# An antibody Fv against an Eikenella DUF3630 protein

The starting design is an antibody Fv that sits across a strand-and-loop surface of its target, a DUF3630 domain-containing protein from Eikenella.

Target: MRTPFKLNTSLWELPSAHADDISSQYIDTALRQHPCIHLSDYAMAPNADMWAITFQGNDFIVANDLADGLSIRFSDLAQTDWAEELLAIIEPSKAT

Starting design: VH: EVQLVESGGGLVQPGGSLRLSCATSGYTGIFFNIHWVRQAPGKGLEWVASIYDYFDSTNYNQRFKGRFTISLDKSKRTAYLQMNSLRAEDTAVYYCASTSLASFDYWGQGTLVTVSS VL: DIQMTQSPSSLSASVGDRVTITCRASQSLISKSLNRLHWYQQKPGKAPKVLISYVNNLQSGVPSRFSGSGSGTDFTLTISSLQPEDFATYYCQHLSSGYATFGQGTKVEIK

Every structure and binding outcome here is a computed prediction, not a measurement. Numbering runs sequentially along each chain and follows no antibody scheme. Binder residues carry VH or VL, and all others belong to the target.

In CDR-H1, VH F31 lies against target D41, Y42, A43, M50, W51 and A52, with VH I30 beside it on A52 and I61. Both hydrogen-bond to D41 through their backbones, and VH Y27 bonds to it as well. VH F55 covers A43, A45 and M50. From the light chain, VL K32 and VL L34 meet the helix around S24, while VL R36 forms a salt bridge with D49.

## The light-chain loops

Step 1 pairs VL S33G with VL S97A and comes out ahead in the prediction, becoming the parent. VL S33 rested on S23, whereas the glycine only grazes S23 and Q25. VL A97 skims M44, A45 and P46 as the serine did. Glycine may let CDR-L1 relax, and alanine may suit its nonpolar neighbours, but no new firm contact explains the gain.

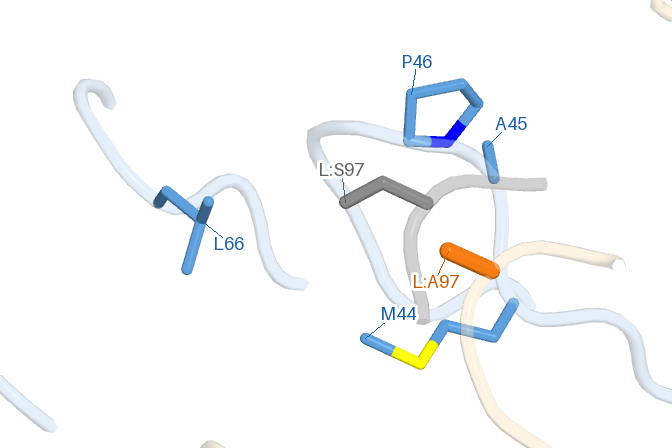
VL S97A near M44, A45, P46 and L66, with the old side chain gray, the new one orange and the target's residues blue. Only one of the repeated predictions is pictured each time, with dashes for its possible hydrogen bonds; the description keeps to bonds found in a majority of the models.

Step 2, VH F32N with VL R36Y, is a large predicted loss, and the parent stays. VH F32 only brushes D41, but VL R36 hydrogen-bonds to Y42, leans on M44 and pairs with D49. The variant cannot be placed reliably. Tyrosine cannot form that salt bridge, which is a plausible cause, though removing the heavy-chain ring could also unsettle CDR-H1.

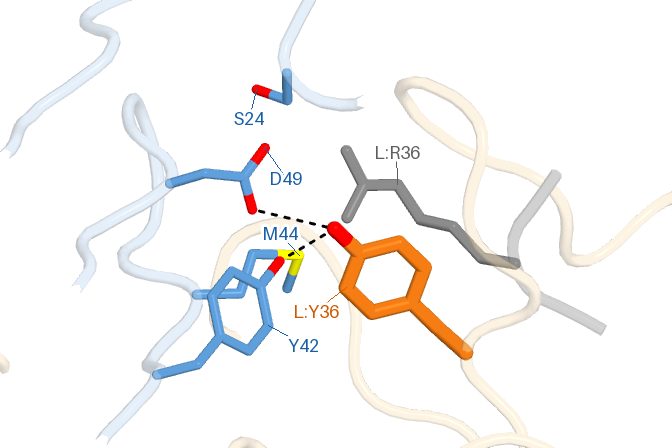
VL R36Y with target S24, Y42, M44 and D49.

## CDR-H1 and CDR-L1

Step 3 combines VH F31V and VL G98Y, and predicted affinity decreases sharply, so neither is kept. No dependable complex emerges. Valine is probably too short to span the D41–A43 and M50–A52 strands as phenylalanine does. A tyrosine could also crowd the spot where VL G98 just reaches M44.

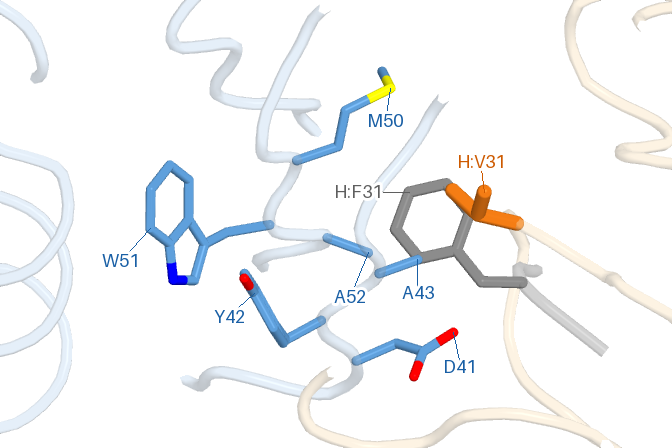
VH F31V against target D41, Y42, A43, M50, W51 and A52.

Step 4, VH F31H with VL L34Y, gives a much poorer predicted binder and is dropped. Its placement on the target is uncertain. Histidine keeps a ring but brings polarity to a largely nonpolar patch, while tyrosine may not fit where VL L34 rests on S24 and Q25.

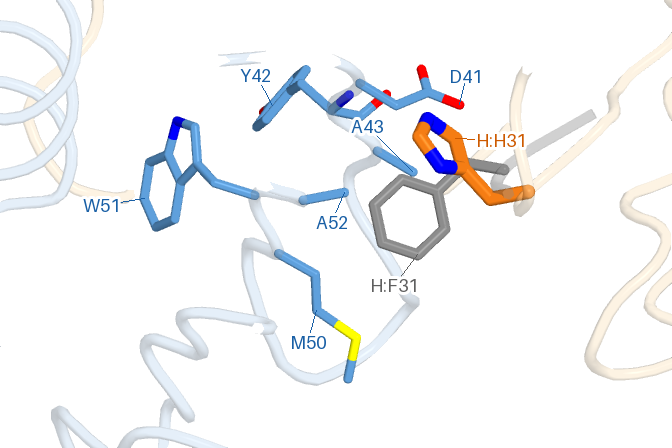
VH F31H, laid onto the parent's pose, with target D41, Y42, A43, M50, W51 and A52.

Step 5 makes VL K32R alone, and predicted affinity increases, giving a new parent. The backbone hydrogen bonds to S24 and Q25 persist, as does contact with L66, while the lysine's packing against S24 and N64 goes. The gain belongs to arginine, although these contacts do not show why.

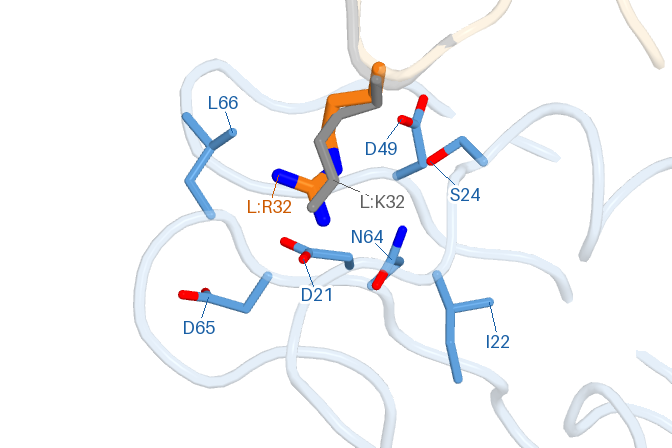
VL K32R among target D21, I22, S24, D49, N64, D65 and L66.

In step 6, VH F31Q and VL S31Y come out far behind in the prediction and are discarded. The Fv finds no convincing position. Glutamine offers a flexible, polar side chain where the parent lays a flat hydrophobic face on the strands. VL S31 has only a glancing contact with M44, and the effect of enlarging it cannot be separated out.

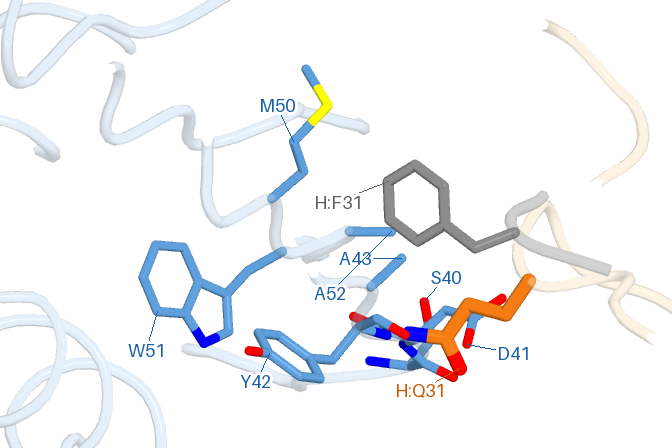
VH F31Q, laid onto the parent's pose, with target S40, D41, Y42, A43, M50, W51 and A52.

Step 7, VH F31G with VL S31I, is predicted to be very harmful, leaving the parent in place. Again there is no trustworthy pose. Glycine could in principle keep the backbone bond to D41, but it has no side chain to cover the strands, which seems a likelier problem than the peripheral isoleucine.

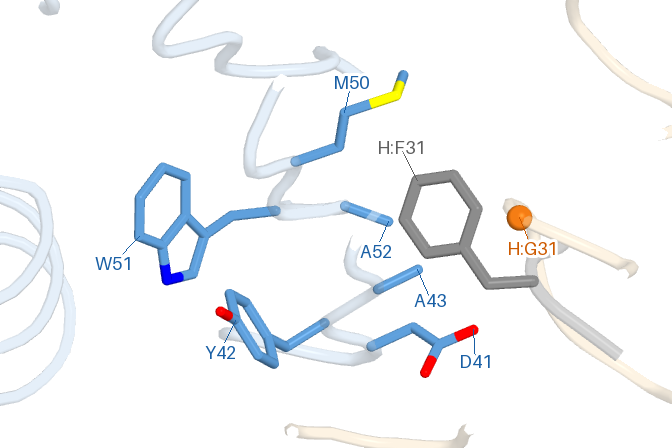
VH F31G over target D41, Y42, A43, M50, W51 and A52.

Step 8 joins VH F31H to VH S100L, for a large predicted loss that is not carried forward. VH S100 lies at the fringe of D41 and Y42 in the parent, and the variant has no well-defined binding mode. Every replacement of VH F31 has had a partner, but the same collapse with different partners suggests that the phenylalanine is an anchor.

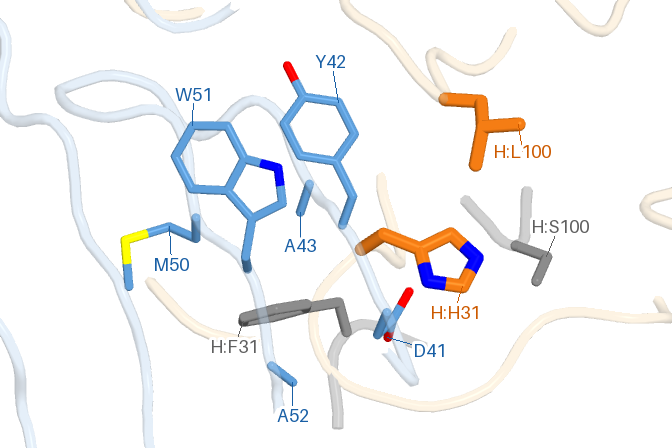
The VH F31H and VH S100L variant, with target D41, Y42, A43, M50, W51 and A52.

## CDR-H2 and the surface around M50

With VH F55L and VL S31N in step 9, predicted affinity decreases and the parent stands. The leucine gives up the ring's hold on A43, A45 and M50 and merely grazes R73, while VL N31 meets L66. The Fv shifts, bringing VH Y52 onto A45 and P46 and bonding VL R32 to the D65 backbone. In exchange, VH Y27 loses D41, and VH L101 loses target R32 and L39. The VH F55 ring may therefore help hold the heavy chain in register.

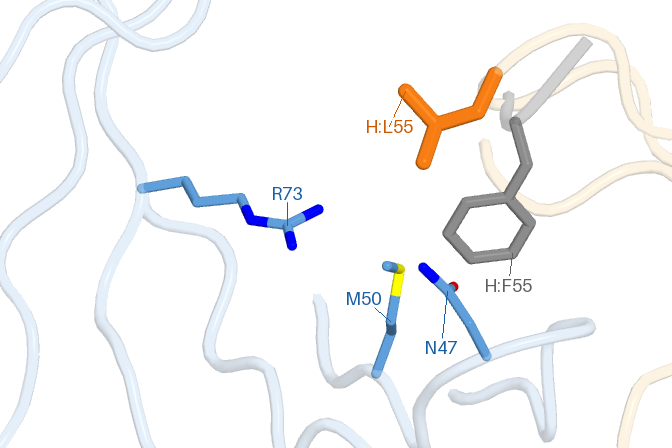
VH F55L, with the parent laid onto the new pose, near target N47, M50 and R73.

Step 10, VH Y54F with VL R36P, is a poorer predicted binder and is set aside. The heavy-chain ring trades M50 for I61. Proline still touches M44 but loses the Y42 hydrogen bond and the D49 salt bridge. The bonds from VH Y27 to D41 and VH L101 to target R32 also go. New contacts from VL L34 to M44, and from VL A97 to M44 and P46, apparently do not make up for these polar losses.

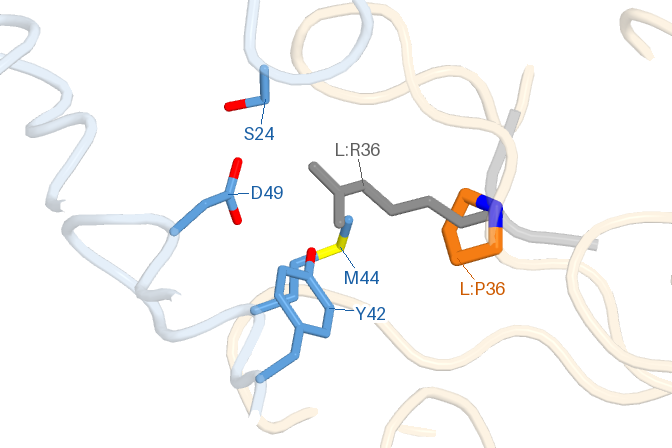
VL R36P with target S24, Y42, M44 and D49.

## CDR-H3 and the surrounding loops

Step 11 brings VH Y27L and VH S100L, a predicted gain, and both enter the parent. VH L27 loses the D41 hydrogen bond and has no lasting target contact. VH L100, however, settles against D41 and makes a main-chain hydrogen bond with the Y42 backbone, which probably outweighs that loss. This also points toward the histidine as the trouble in step 8.

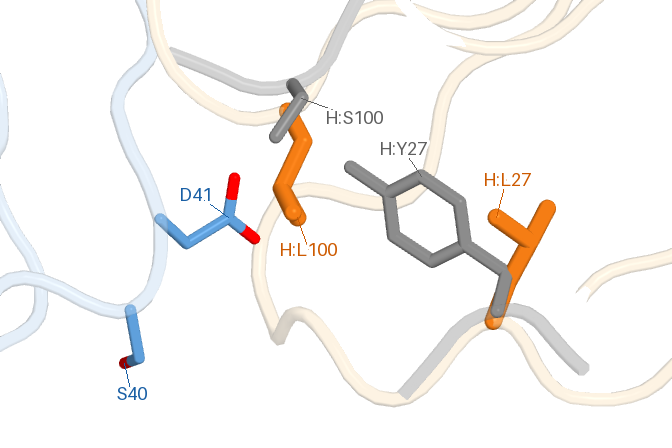
VH S100L and VH Y27L beside target S40 and D41.

Step 12, VH L101F with VL R36Y, falls far behind in the prediction and is not kept. In the parent, VH L101 rests on L39 and bonds through its backbone to target R32, but the variant has no reliable pose. The tyrosine is shared with step 2, making it the stronger suspect, though the phenylalanine may contribute.

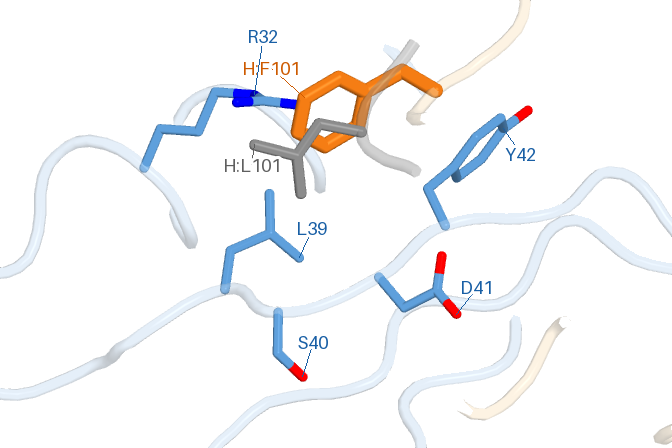
VH L101F with target R32, L39, S40, D41 and Y42.

Step 13 combines VH I30Y with the reversion VL R32K, and predicted affinity decreases greatly, so the parent stays. VH Y30 keeps the isoleucine's contacts, and VH F31 gains I61. In this parent, VL R32 reaches M44 and A48, bonds to the backbones of A45, P46 and A48, and forms a salt bridge with D49. Lysine retains only the S24 backbone bond and contact with L66. That fits the preference for arginine in step 5, although the bulkier VH Y30 may add to the loss.

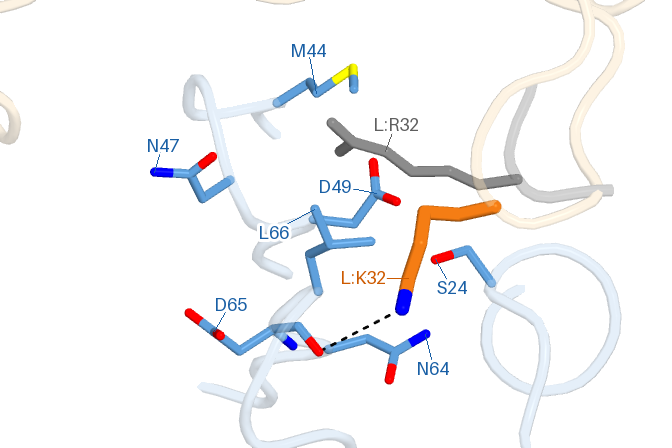
VL R32K among target S24, M44, N47, D49, N64, D65 and L66.

In step 14, VH L27Y and VH T99I are together predicted to be helpful and make the next parent. The restored tyrosine regains its bond to D41, now with VH L100 also present. VH I99 only skims Y42, as threonine did. Elsewhere, VL A97 closes onto A45 and P46, and VL R32 leaves L66. The recovered hydrogen bond is the simplest explanation, but isoleucine might also shape the base of CDR-H3.

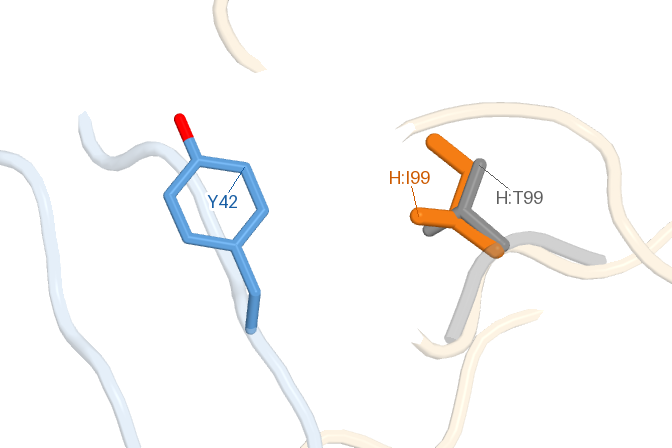
VH T99I near target Y42.

Step 15, VH L101Y with VL G98D, comes out about level in the prediction, and the parent is retained. Tyrosine reproduces the leucine's contact with L39 and its backbone bond to target R32. The aspartate gives up only a faint contact with M44, so little changes at the interface.

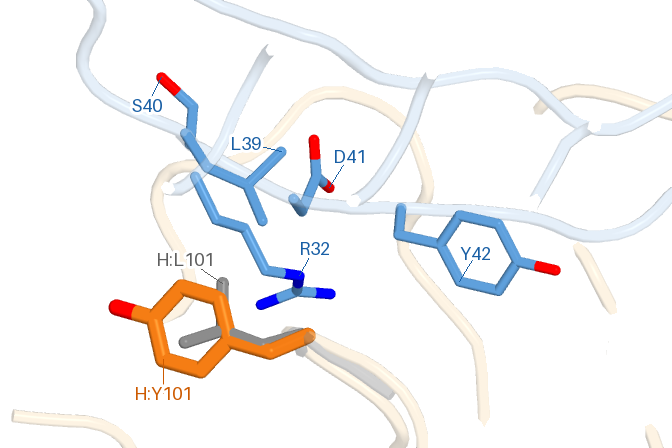
VH L101Y with target R32, L39, S40, D41 and Y42.

Step 16 pairs VH L101Y with VL L34M and yields a much poorer predicted binder, which is dropped. Methionine keeps S24 and Q25, but the Fv moves, and VH Y101 now lies on Y42 and bonds to the M44 backbone. CDR-H2 gains P46 and VL R32 gains N64, while VH Y27 and VH F31 lose their bonds to D41 and VH I30 leaves I61. The loosened CDR-H1 probably accounts for the loss. Given step 15, the tyrosine alone is an unlikely cause.

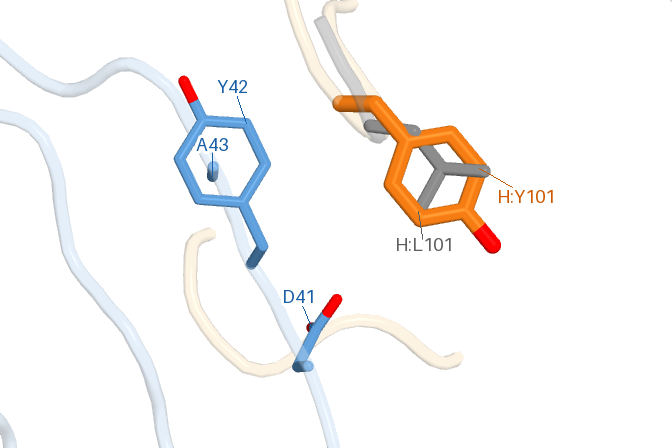
VH L101Y, with the parent laid onto the new pose, near target D41, Y42 and A43.

In step 17, VH Y52S and VH L100K are predicted to be harmless but bring no clear gain, so the parent stays. Neither VH Y52 nor the serine holds a steady target contact. Lysine keeps the main-chain bond with Y42 and exchanges packing on D41 for a hydrogen bond to the S40 backbone. VH F55 also picks up M44, and VL R32 picks up N47. The backbone pairing may matter more here than the leucine's hydrophobicity.

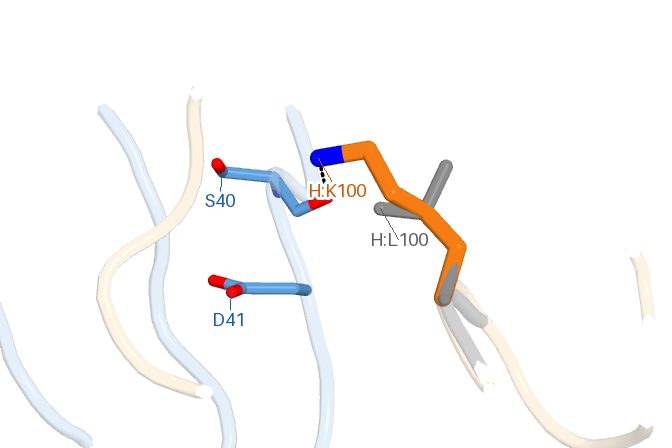
VH L100K beside target S40 and D41.

Step 18 makes VL R36K alone, a predicted loss that is not kept. Lysine still bonds to Y42, touches M44 and pairs with D49, so the contacts do not explain the difference. Arginine's broad, flat guanidinium group may serve Y42 and D49 together with better geometry.

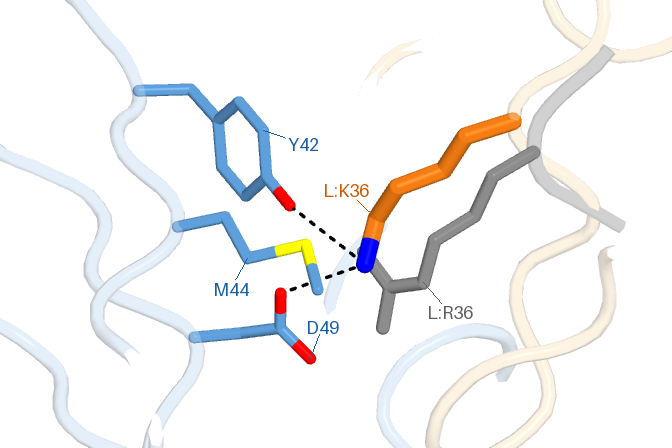
VL R36K with target Y42, M44 and D49.

## The whole interface

The best design is the one from step 14, a far better predicted binder than the start, with a confidently modelled interface. It carries VH T99I, VH S100L, VL K32R, VL S33G and VL S97A.

Final design: VH: EVQLVESGGGLVQPGGSLRLSCATSGYTGIFFNIHWVRQAPGKGLEWVASIYDYFDSTNYNQRFKGRFTISLDKSKRTAYLQMNSLRAEDTAVYYCASILLASFDYWGQGTLVTVSS VL: DIQMTQSPSSLSASVGDRVTITCRASQSLISRGLNRLHWYQQKPGKAPKVLISYVNNLQSGVPSRFSGSGSGTDFTLTISSLQPEDFATYYCQHLSAGYATFGQGTKVEIK

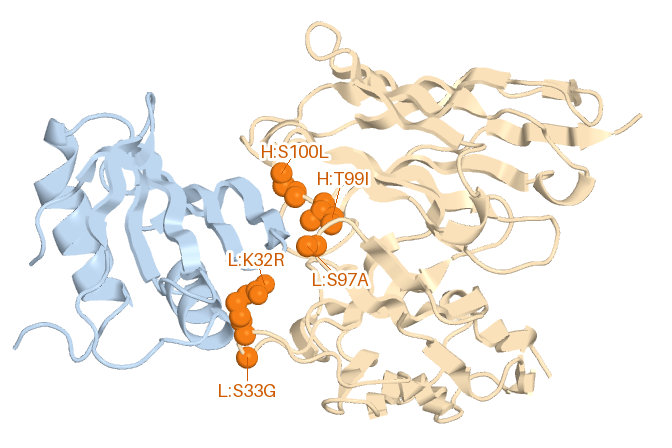
The whole final complex, with the target pale blue, the binder pale orange and the side chains that differ from the start as orange spheres.

The predictions favor hydrophobic cover for the strands around A43 and M50–A52, supplied by VH F31 and VH F55 with VH I30 alongside. They also favor hydrogen bonds to D41 from VH Y27 and the CDR-H1 backbone. In CDR-H3, leucine or lysine at VH position 100 supports backbone pairing with Y42, and leucine is the safest choice at VH position 101, against L39.

On the light chain, the predictions favor arginine at both VL 32 and VL 36, near D49. These are the best-isolated preferences, since lysine does less well at each despite having the same charge. Leucine at VL 34 and small residues at VL 33 and VL 97 accompany the best results, though only paired substitutions tested them. The changes to avoid are those that remove the VH F31 or VH F55 phenyl ring, replace either arginine, or draw CDR-H1 away from D41.